Interviewer: How does a nanobody hold on to a surface that mixes acidic side chains and small hydroxyl groups with greasy patches? That is the problem posed by this site on a PqqD family protein from Sphingomonadales.

The target sequence is: MKQIANDRKITKSGNHVETLVDDEIVLMHIDSGKFFSLSETSRRMWELLGEHDTLPSLVDAMAAEYEVKRGQCEAELTSVLLDLQERTLVTVS

The starting nanobody is: DVQLQASGGGSVQAGGSLRLSCVASQNLSRFIILGWYRQVPGSQRERVALISRASTQYAGSVEGRFTISRDNAKNSIYLQMNNLKPEDSAVYYCRADNFNSYWGQGTQVTVSS

Predicted starting complex, target first:
Amino acid sequence: MKQIANDRKITKSGNHVETLVDDEIVLMHIDSGKFFSLSETSRRMWELLGEHDTLPSLVDAMAAEYEVKRGQCEAELTSVLLDLQERTLVTVS
Amino acid sequence: DVQLQASGGGSVQAGGSLRLSCVASQNLSRFIILGWYRQVPGSQRERVALISRASTQYAGSVEGRFTISRDNAKNSIYLQMNNLKPEDSAVYYCRADNFNSYWGQGTQVTVSS
């Protein structure tokens, strides 16, 4: 299982253009022109990346906002962040 | 694999009521937000009602008339629609969201004046 170390920084890569369509952020990767829609909870996570740049901090914020179990939130959030990293939409350093 | 099955649509006179149901193939506790959306042909899909462990939210046009609820034992969410108006006519979709979106196939609601 892939993981993100607690002390790594998670930031938006800058390889994208963002726009809001209804309640969703649509990201366009600059080089490929591919689109990626963020769900409502992923949109909120995306907005929080400016304030929270580690996995534990981001998990704490999301779990508190939605009143969900921390362990489940961490697992699901890790999965989506790794997908965004693979798509070069976030960097983990 | 997540599947959502929406049902309960139909035709009703203005002022009437309908109850929509949506059954998920997994425990509802997996999802952070559950909700109902609707779409009229040629328009963008609009949010109608959302439910999370923390809160419920409603579109202003349906507040006081529609109620979202959930039954975790039946893996189901519901939309009770009262005092229906012709402008409520649309295809209604259920949605589940846990950083990824999952959509039901939709159920048609038609309100005649």

Designer: It has to satisfy polar groups that give up their water while fitting snugly against the nonpolar ones. The structures and binding effects here are all model predictions, so experiments might show otherwise. Numbering is sequential along each chain, with no antibody scheme.

Interviewer: Each variant is compared with the incumbent, the best design so far. Would D97H hurt binding?

Designer: Yes, it's predicted to hurt badly, and no reliable pose emerges. In CDR3, the binder's Asp97 hydrogen bonds to the target's Ser39 and Thr41 and to the backbone of Glu40 and Thr41. A compact carboxylate suits that cluster of donors, and a histidine ring probably cannot reach them together. Asp97 stays.

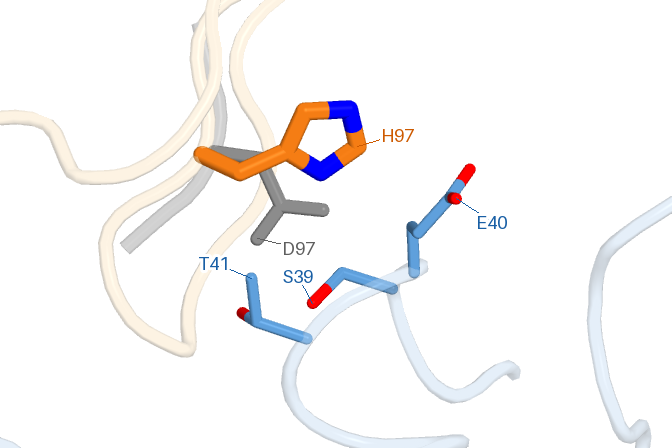
D97H is overlaid on the earlier pose beside Ser39, Glu40 and Thr41, with the old side chain gray, the new one orange and target residues blue. Throughout, dashed lines are the polar contacts of just the one model drawn; only those that persist from model to model count as bonds in the text.

Interviewer: How does R30Y compare with the incumbent?

Designer: It's predicted to bind comparably, so Arg30 stays. This CDR1 position hydrogen bonds to the target's Gln72 through its backbone, which either residue can do. Tyrosine adds contact and a hydrogen bond with the target's Glu76, without evident benefit.

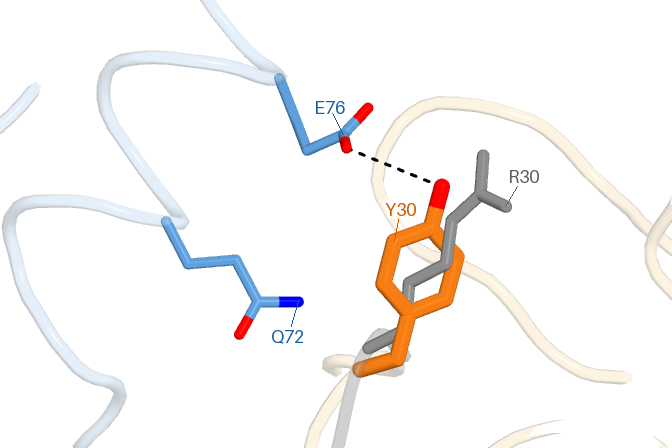
R30Y is shown with the target's Gln72 and Glu76.

Interviewer: Is the I33V variant predicted to bind more strongly?

Designer: Yes, and it becomes the incumbent. Ile33 in CDR1 lies against the target's Glu40, Thr41 and Tyr66, whereas valine keeps only Thr41 and Tyr66. Removing a methyl group may relieve crowding beside the charged Glu40 while preserving the useful nonpolar contact.

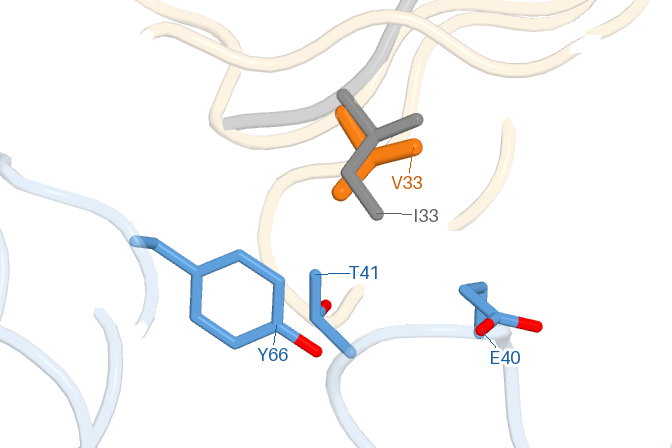
I33V is shown with the target's Glu40, Thr41 and Tyr66.

Interviewer: Tell me what I32R/N98K does to affinity.

Designer: It lowers predicted affinity sharply, leaving no trustworthy pose, and is dropped. The binder's Ile32 nestles against the target's Thr41, Tyr66 and Val68, while Asn98 in CDR3 hydrogen bonds to the target's Glu76. A charged arginine seems ill suited to that largely nonpolar patch, but either substitution could be responsible.

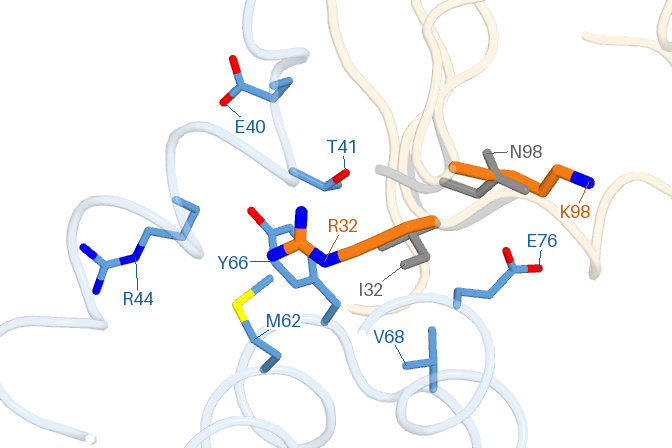
I32R/N98K is overlaid on the earlier pose, with target residues including Thr41, Tyr66, Val68 and Glu76.

Interviewer: Would L50F weaken the hold on the target?

Designer: Yes, it's predicted to, so Leu50 stays. Both side chains at this CDR2 position touch the target's Glu40. In the nearby framework, Arg47 gains a salt bridge to the target's Asp23 but loses its backbone hydrogen bond there, and Arg45 loses contact with the target's Asp22. The ring may shift that edge of the interface.

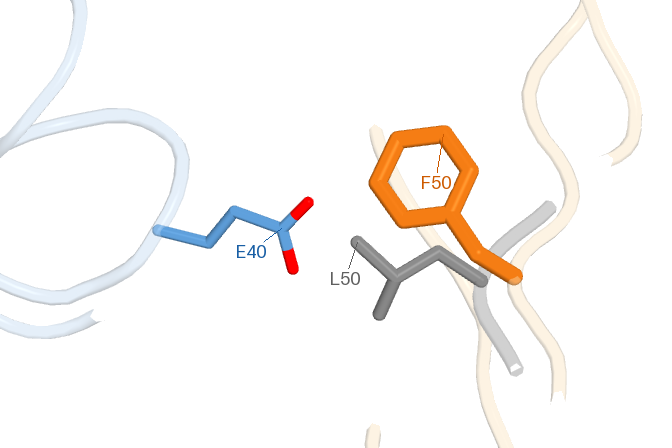
L50F is shown with the target's Glu40.

Interviewer: Following L34F/N100H, how does the binder compare?

Designer: It's predicted to bind better, and both substitutions enter the incumbent. Position 34 in CDR1 has no lasting target contact as either residue. In CDR3, Asn100 only grazes the target's Ser39, while histidine also brushes Glu76, Ser79 and Asp83. The binder's Asn98 loses its hydrogen bond to Glu76. Histidine's reach or phenylalanine's packing within the nanobody might help, but this variant cannot separate them.

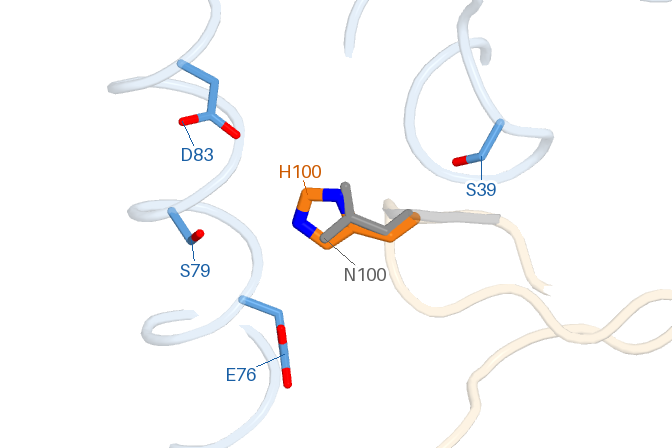
N100H is shown with the target's Ser39, Glu76, Ser79 and Asp83.

Interviewer: Does H100N/S101G bind more strongly?

Designer: No, it appears comparable in the predictions and isn't kept. Back as asparagine, position 100 retains only its faint contact with the target's Ser39, which position 101 also skims as either serine or glycine. Close contact with Ser39 passes from the binder's Asp97 to Arg95. The substitutions could each be neutral, or they could cancel.

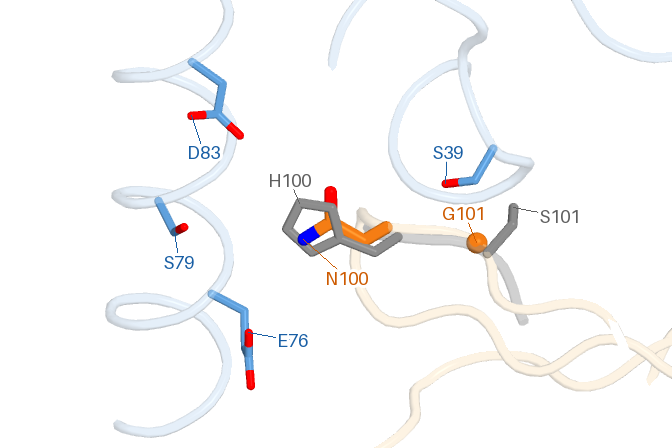
H100N/S101G is shown with the target's Ser39, Glu76, Ser79 and Asp83.

Interviewer: What does F99L do to affinity?

Designer: It lowers predicted affinity, so Phe99 stays. This CDR3 ring sits among the target's Thr41, Ser42, Met62, Cys73, Glu76, Leu77 and Val80. Leucine loses Met62, Cys73 and Val80, along with backbone hydrogen bonds to Ser39 and Ser42. It is nonpolar too, but apparently too small to fill the pocket.

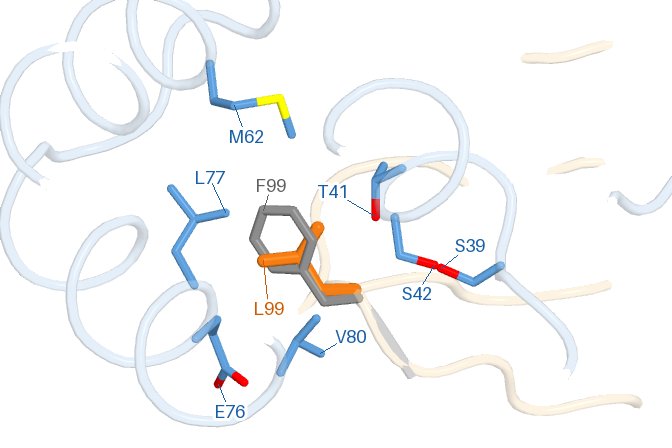
F99L is shown with target residues including Thr41, Ser42, Met62, Leu77 and Val80.

Interviewer: Would R53K hurt?

Designer: No, the predictions suggest no real effect, and Arg53 stays. In CDR2 it rests against the target's Glu67, whereas lysine only brushes Tyr66 and Glu67. Either the shared positive charge is enough or this contact contributes little.

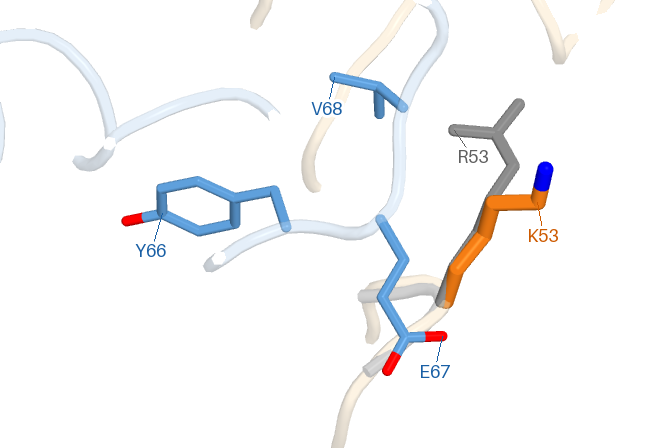
R53K is shown with the target's Tyr66, Glu67 and Val68.

Interviewer: How does N98D fare against the incumbent?

Designer: Its predicted binding is comparable, and it isn't adopted. The binder's Asn98 lightly touches the target's Thr41 and Glu76. Aspartate lies closer against Glu76, bringing like charges together. That would ordinarily be unfavorable, and the contacts don't explain why it is tolerated.

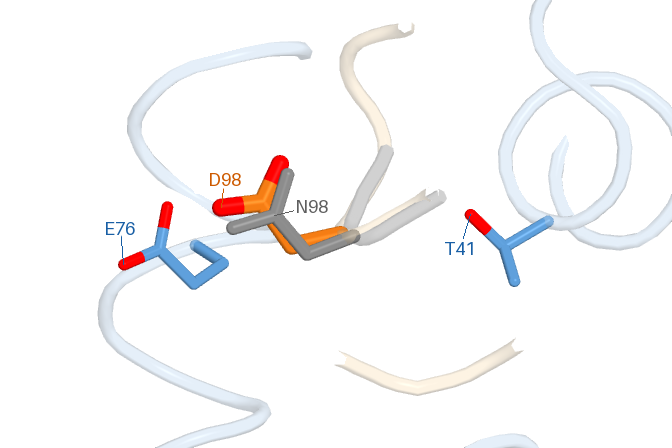
N98D is shown with the target's Thr41 and Glu76.

Interviewer: Is S52E expected to bind more strongly?

Designer: No, far more weakly, with no dependable pose predicted. Ser52 in CDR2 makes only glancing contact with the target's Tyr66. Glutamate may be too long for the space, and it brings negative charge toward an already acidic surface. The serine stays.

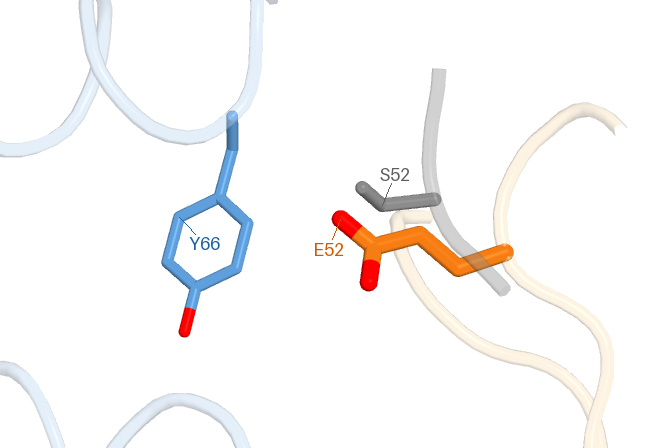
S52E is shown with the target's Tyr66.

Interviewer: Tell me what R95T does to affinity.

Designer: It leaves predicted affinity about the same, and the incumbent stands. Arg95 in CDR3 forms a salt bridge with the target's Glu24, while threonine has no persistent target contact. Perhaps the bridge only just repays the cost of taking its charges out of water.

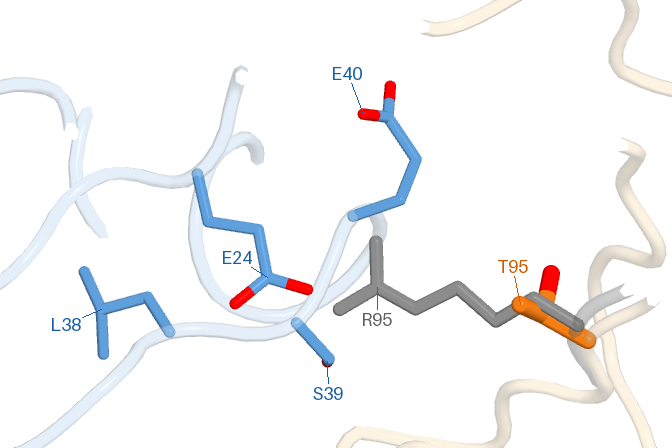
R95T is shown with the target's Glu24, Leu38, Ser39 and Glu40.

Interviewer: Would L50D/D97E hurt binding?

Designer: Yes, it's predicted to hurt greatly, and neither is kept. The binder's Asp50 replaces leucine's contact with the target's Glu40 with a like charge close by. Glu97 keeps the hydrogen bonds to Thr41 and the target backbone, but loses the one to Ser39 and also brings its charge near Glu40. Repulsion is a plausible cause, though I can't divide the blame.

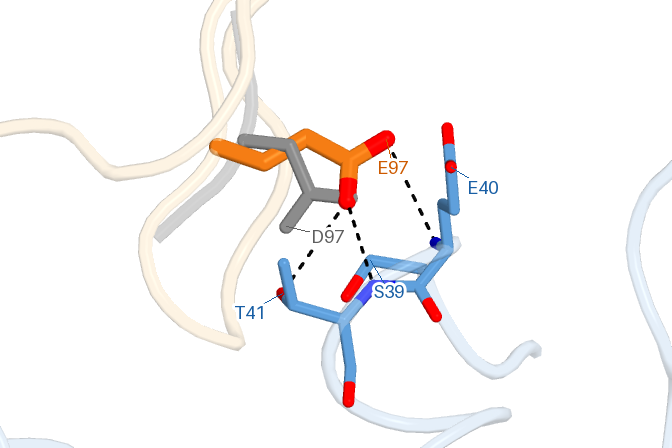
D97E is shown with the target's Ser39, Glu40 and Thr41.

Interviewer: Following I32K/R53Q, how does the binder compare?

Designer: It's predicted to bind much worse, with no convincing pose, so both are discarded. Lysine puts a charge where Ile32 meets the target's Thr41, Tyr66 and Val68, and glutamine removes the binder's positive charge beside the target's Glu67. Both variants that charge position 32 fare badly, which casts suspicion there, but each carries another substitution.

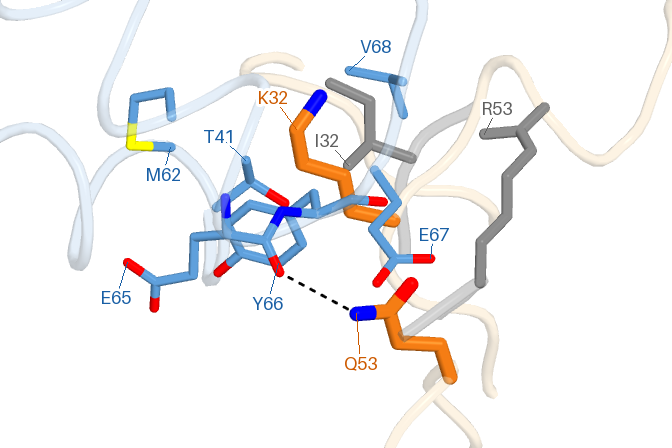
I32K/R53Q is shown with target residues including Thr41, Tyr66, Glu67 and Val68.

Interviewer: Is S101G alone predicted to bind more strongly?

Designer: Yes, and it becomes the incumbent. Position 101 still only skims the target's Ser39, but the binder's Arg95 gains contact with Ser39, Phe99 with Met45, and His100 with Phe36. Contacts from Arg47 to Asp23 and from Asp97 to Glu40 are lost. Glycine's backbone freedom may let CDR3 settle better. Since it brings no gain alongside H100N, histidine at 100 seems to contribute too.

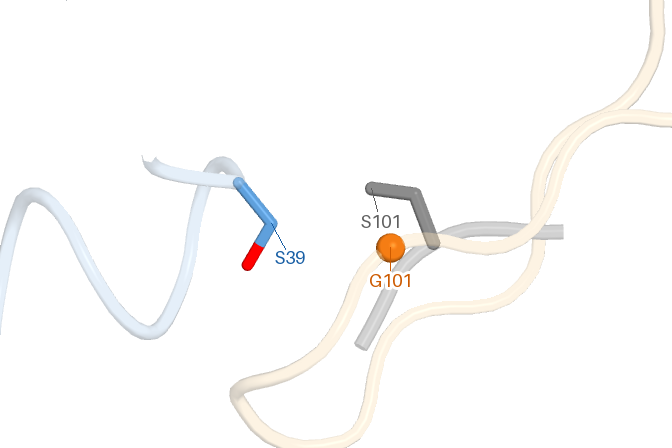
S101G is shown with the target's Ser39.

Interviewer: What does A54V/F99I do to affinity?

Designer: It lowers predicted affinity steeply, the pose becomes uncertain, and the pair is dropped. Ala54 in CDR2 sits against the target's Glu67, where valine adds bulk. Isoleucine replaces the Phe99 ring with a smaller side chain that branches near the backbone. Given leucine's result, poor pocket filling is plausible, but valine may share responsibility.

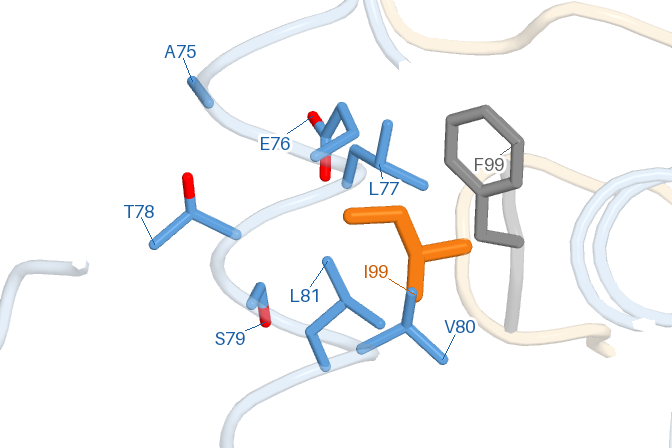
F99I is overlaid on the earlier pose, with target residues including Glu76, Leu77 and Val80.

Interviewer: Would F99Q hurt?

Designer: Yes, it's predicted to hurt severely, and no credible pose remains. Glutamine offers a polar amide to the pocket where the binder's ring meets the target's Met45, Met62, Leu77 and Val80. It probably both underfills the space and lacks hydrogen-bond partners there. Phe99 stays.

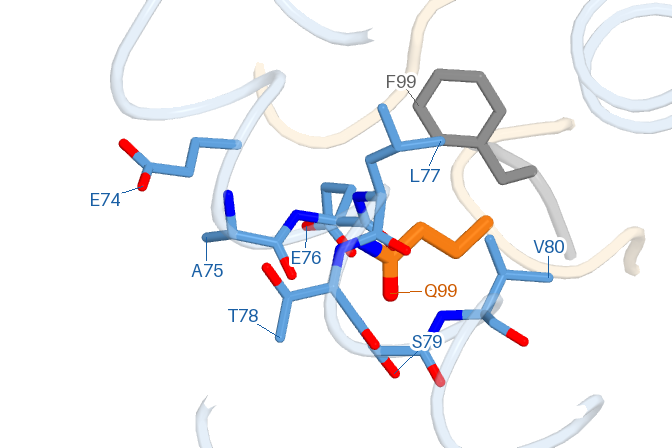
F99Q is overlaid on the earlier pose, with target residues including Glu76, Leu77 and Val80.

Interviewer: How does L50K compare with the incumbent?

Designer: It's predicted to bind worse and isn't kept. Lysine retains contact with the target's Glu40 and adds a salt bridge to it, while the binder's Arg47 gains one to Asp23. However, the binder's Asp97 now has Glu40's like charge close by, and Gln44, Arg95 and Phe99 lose contact with the target's Asp22, Ser39 and Met45, respectively. Like the other variants at 50, this suggests that leucine best preserves the surrounding fit.

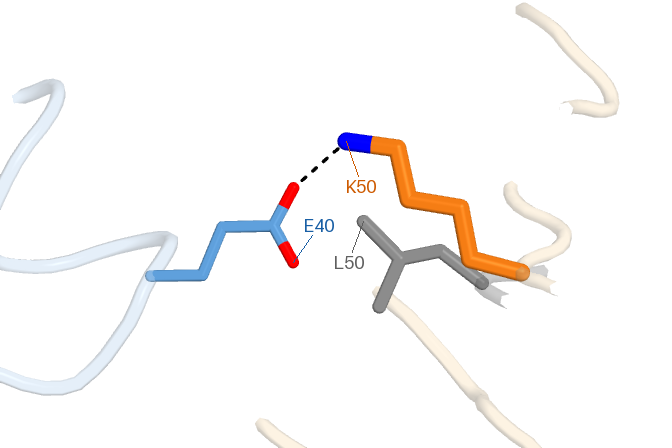
L50K is shown with the target's Glu40.

Interviewer: Which design comes out best overall?

Designer: The one carrying I33V/L34F/N100H/S101G. It's predicted to bind far better than the starting nanobody, with a confidently modelled interface.

Its sequence is: DVQLQASGGGSVQAGGSLRLSCVASQNLSRFIVFGWYRQVPGSQRERVALISRASTQYAGSVEGRFTISRDNAKNSIYLQMNNLKPEDSAVYYCRADNFHGYWGQGTQVTVSS

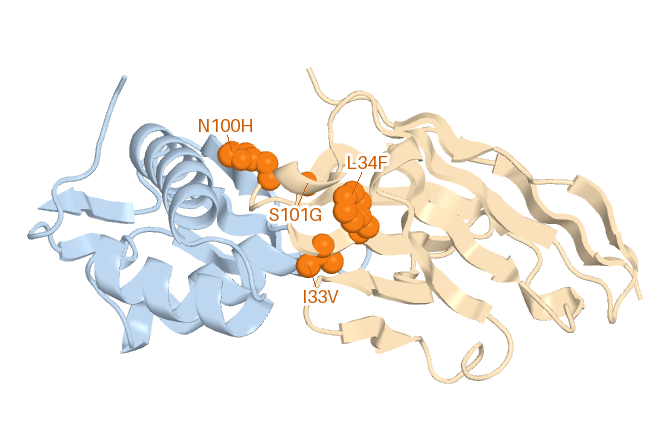
The final complex is shown with the target pale blue, the binder pale orange and the side chains that differ from the start as orange spheres.

Interviewer: What does this target want from a binder?

Designer: The predictions favor a well-seated CDR3. That means aspartate at 97 to hydrogen bond with the target's Ser39 to Thr41 stretch, and phenylalanine at 99 to fill the pocket lined by Met45, Met62, Cys73, Leu77 and Val80. Glycine at 101 seems to help the loop fit, alongside His100, which ends up against the target's Phe36, Ser79 and Val80 and hydrogen bonded to Asp83.

Elsewhere on the binder, they favor modest nonpolar side chains: Ile32 and Val33 against the target's Thr41 and Tyr66, and Leu50 against Glu40. Phe34 is carried along with its own contribution unresolved, while positions 30, 53, 95 and 98 each tolerate an alternative.

They argue against a smaller or polar residue at 99, a larger one at 97, glutamate at 52, an aromatic ring at 50 and probably charge at 32. Although the site is acidic, adding a salt bridge is no assurance of better predicted binding, and close fit appears to matter more.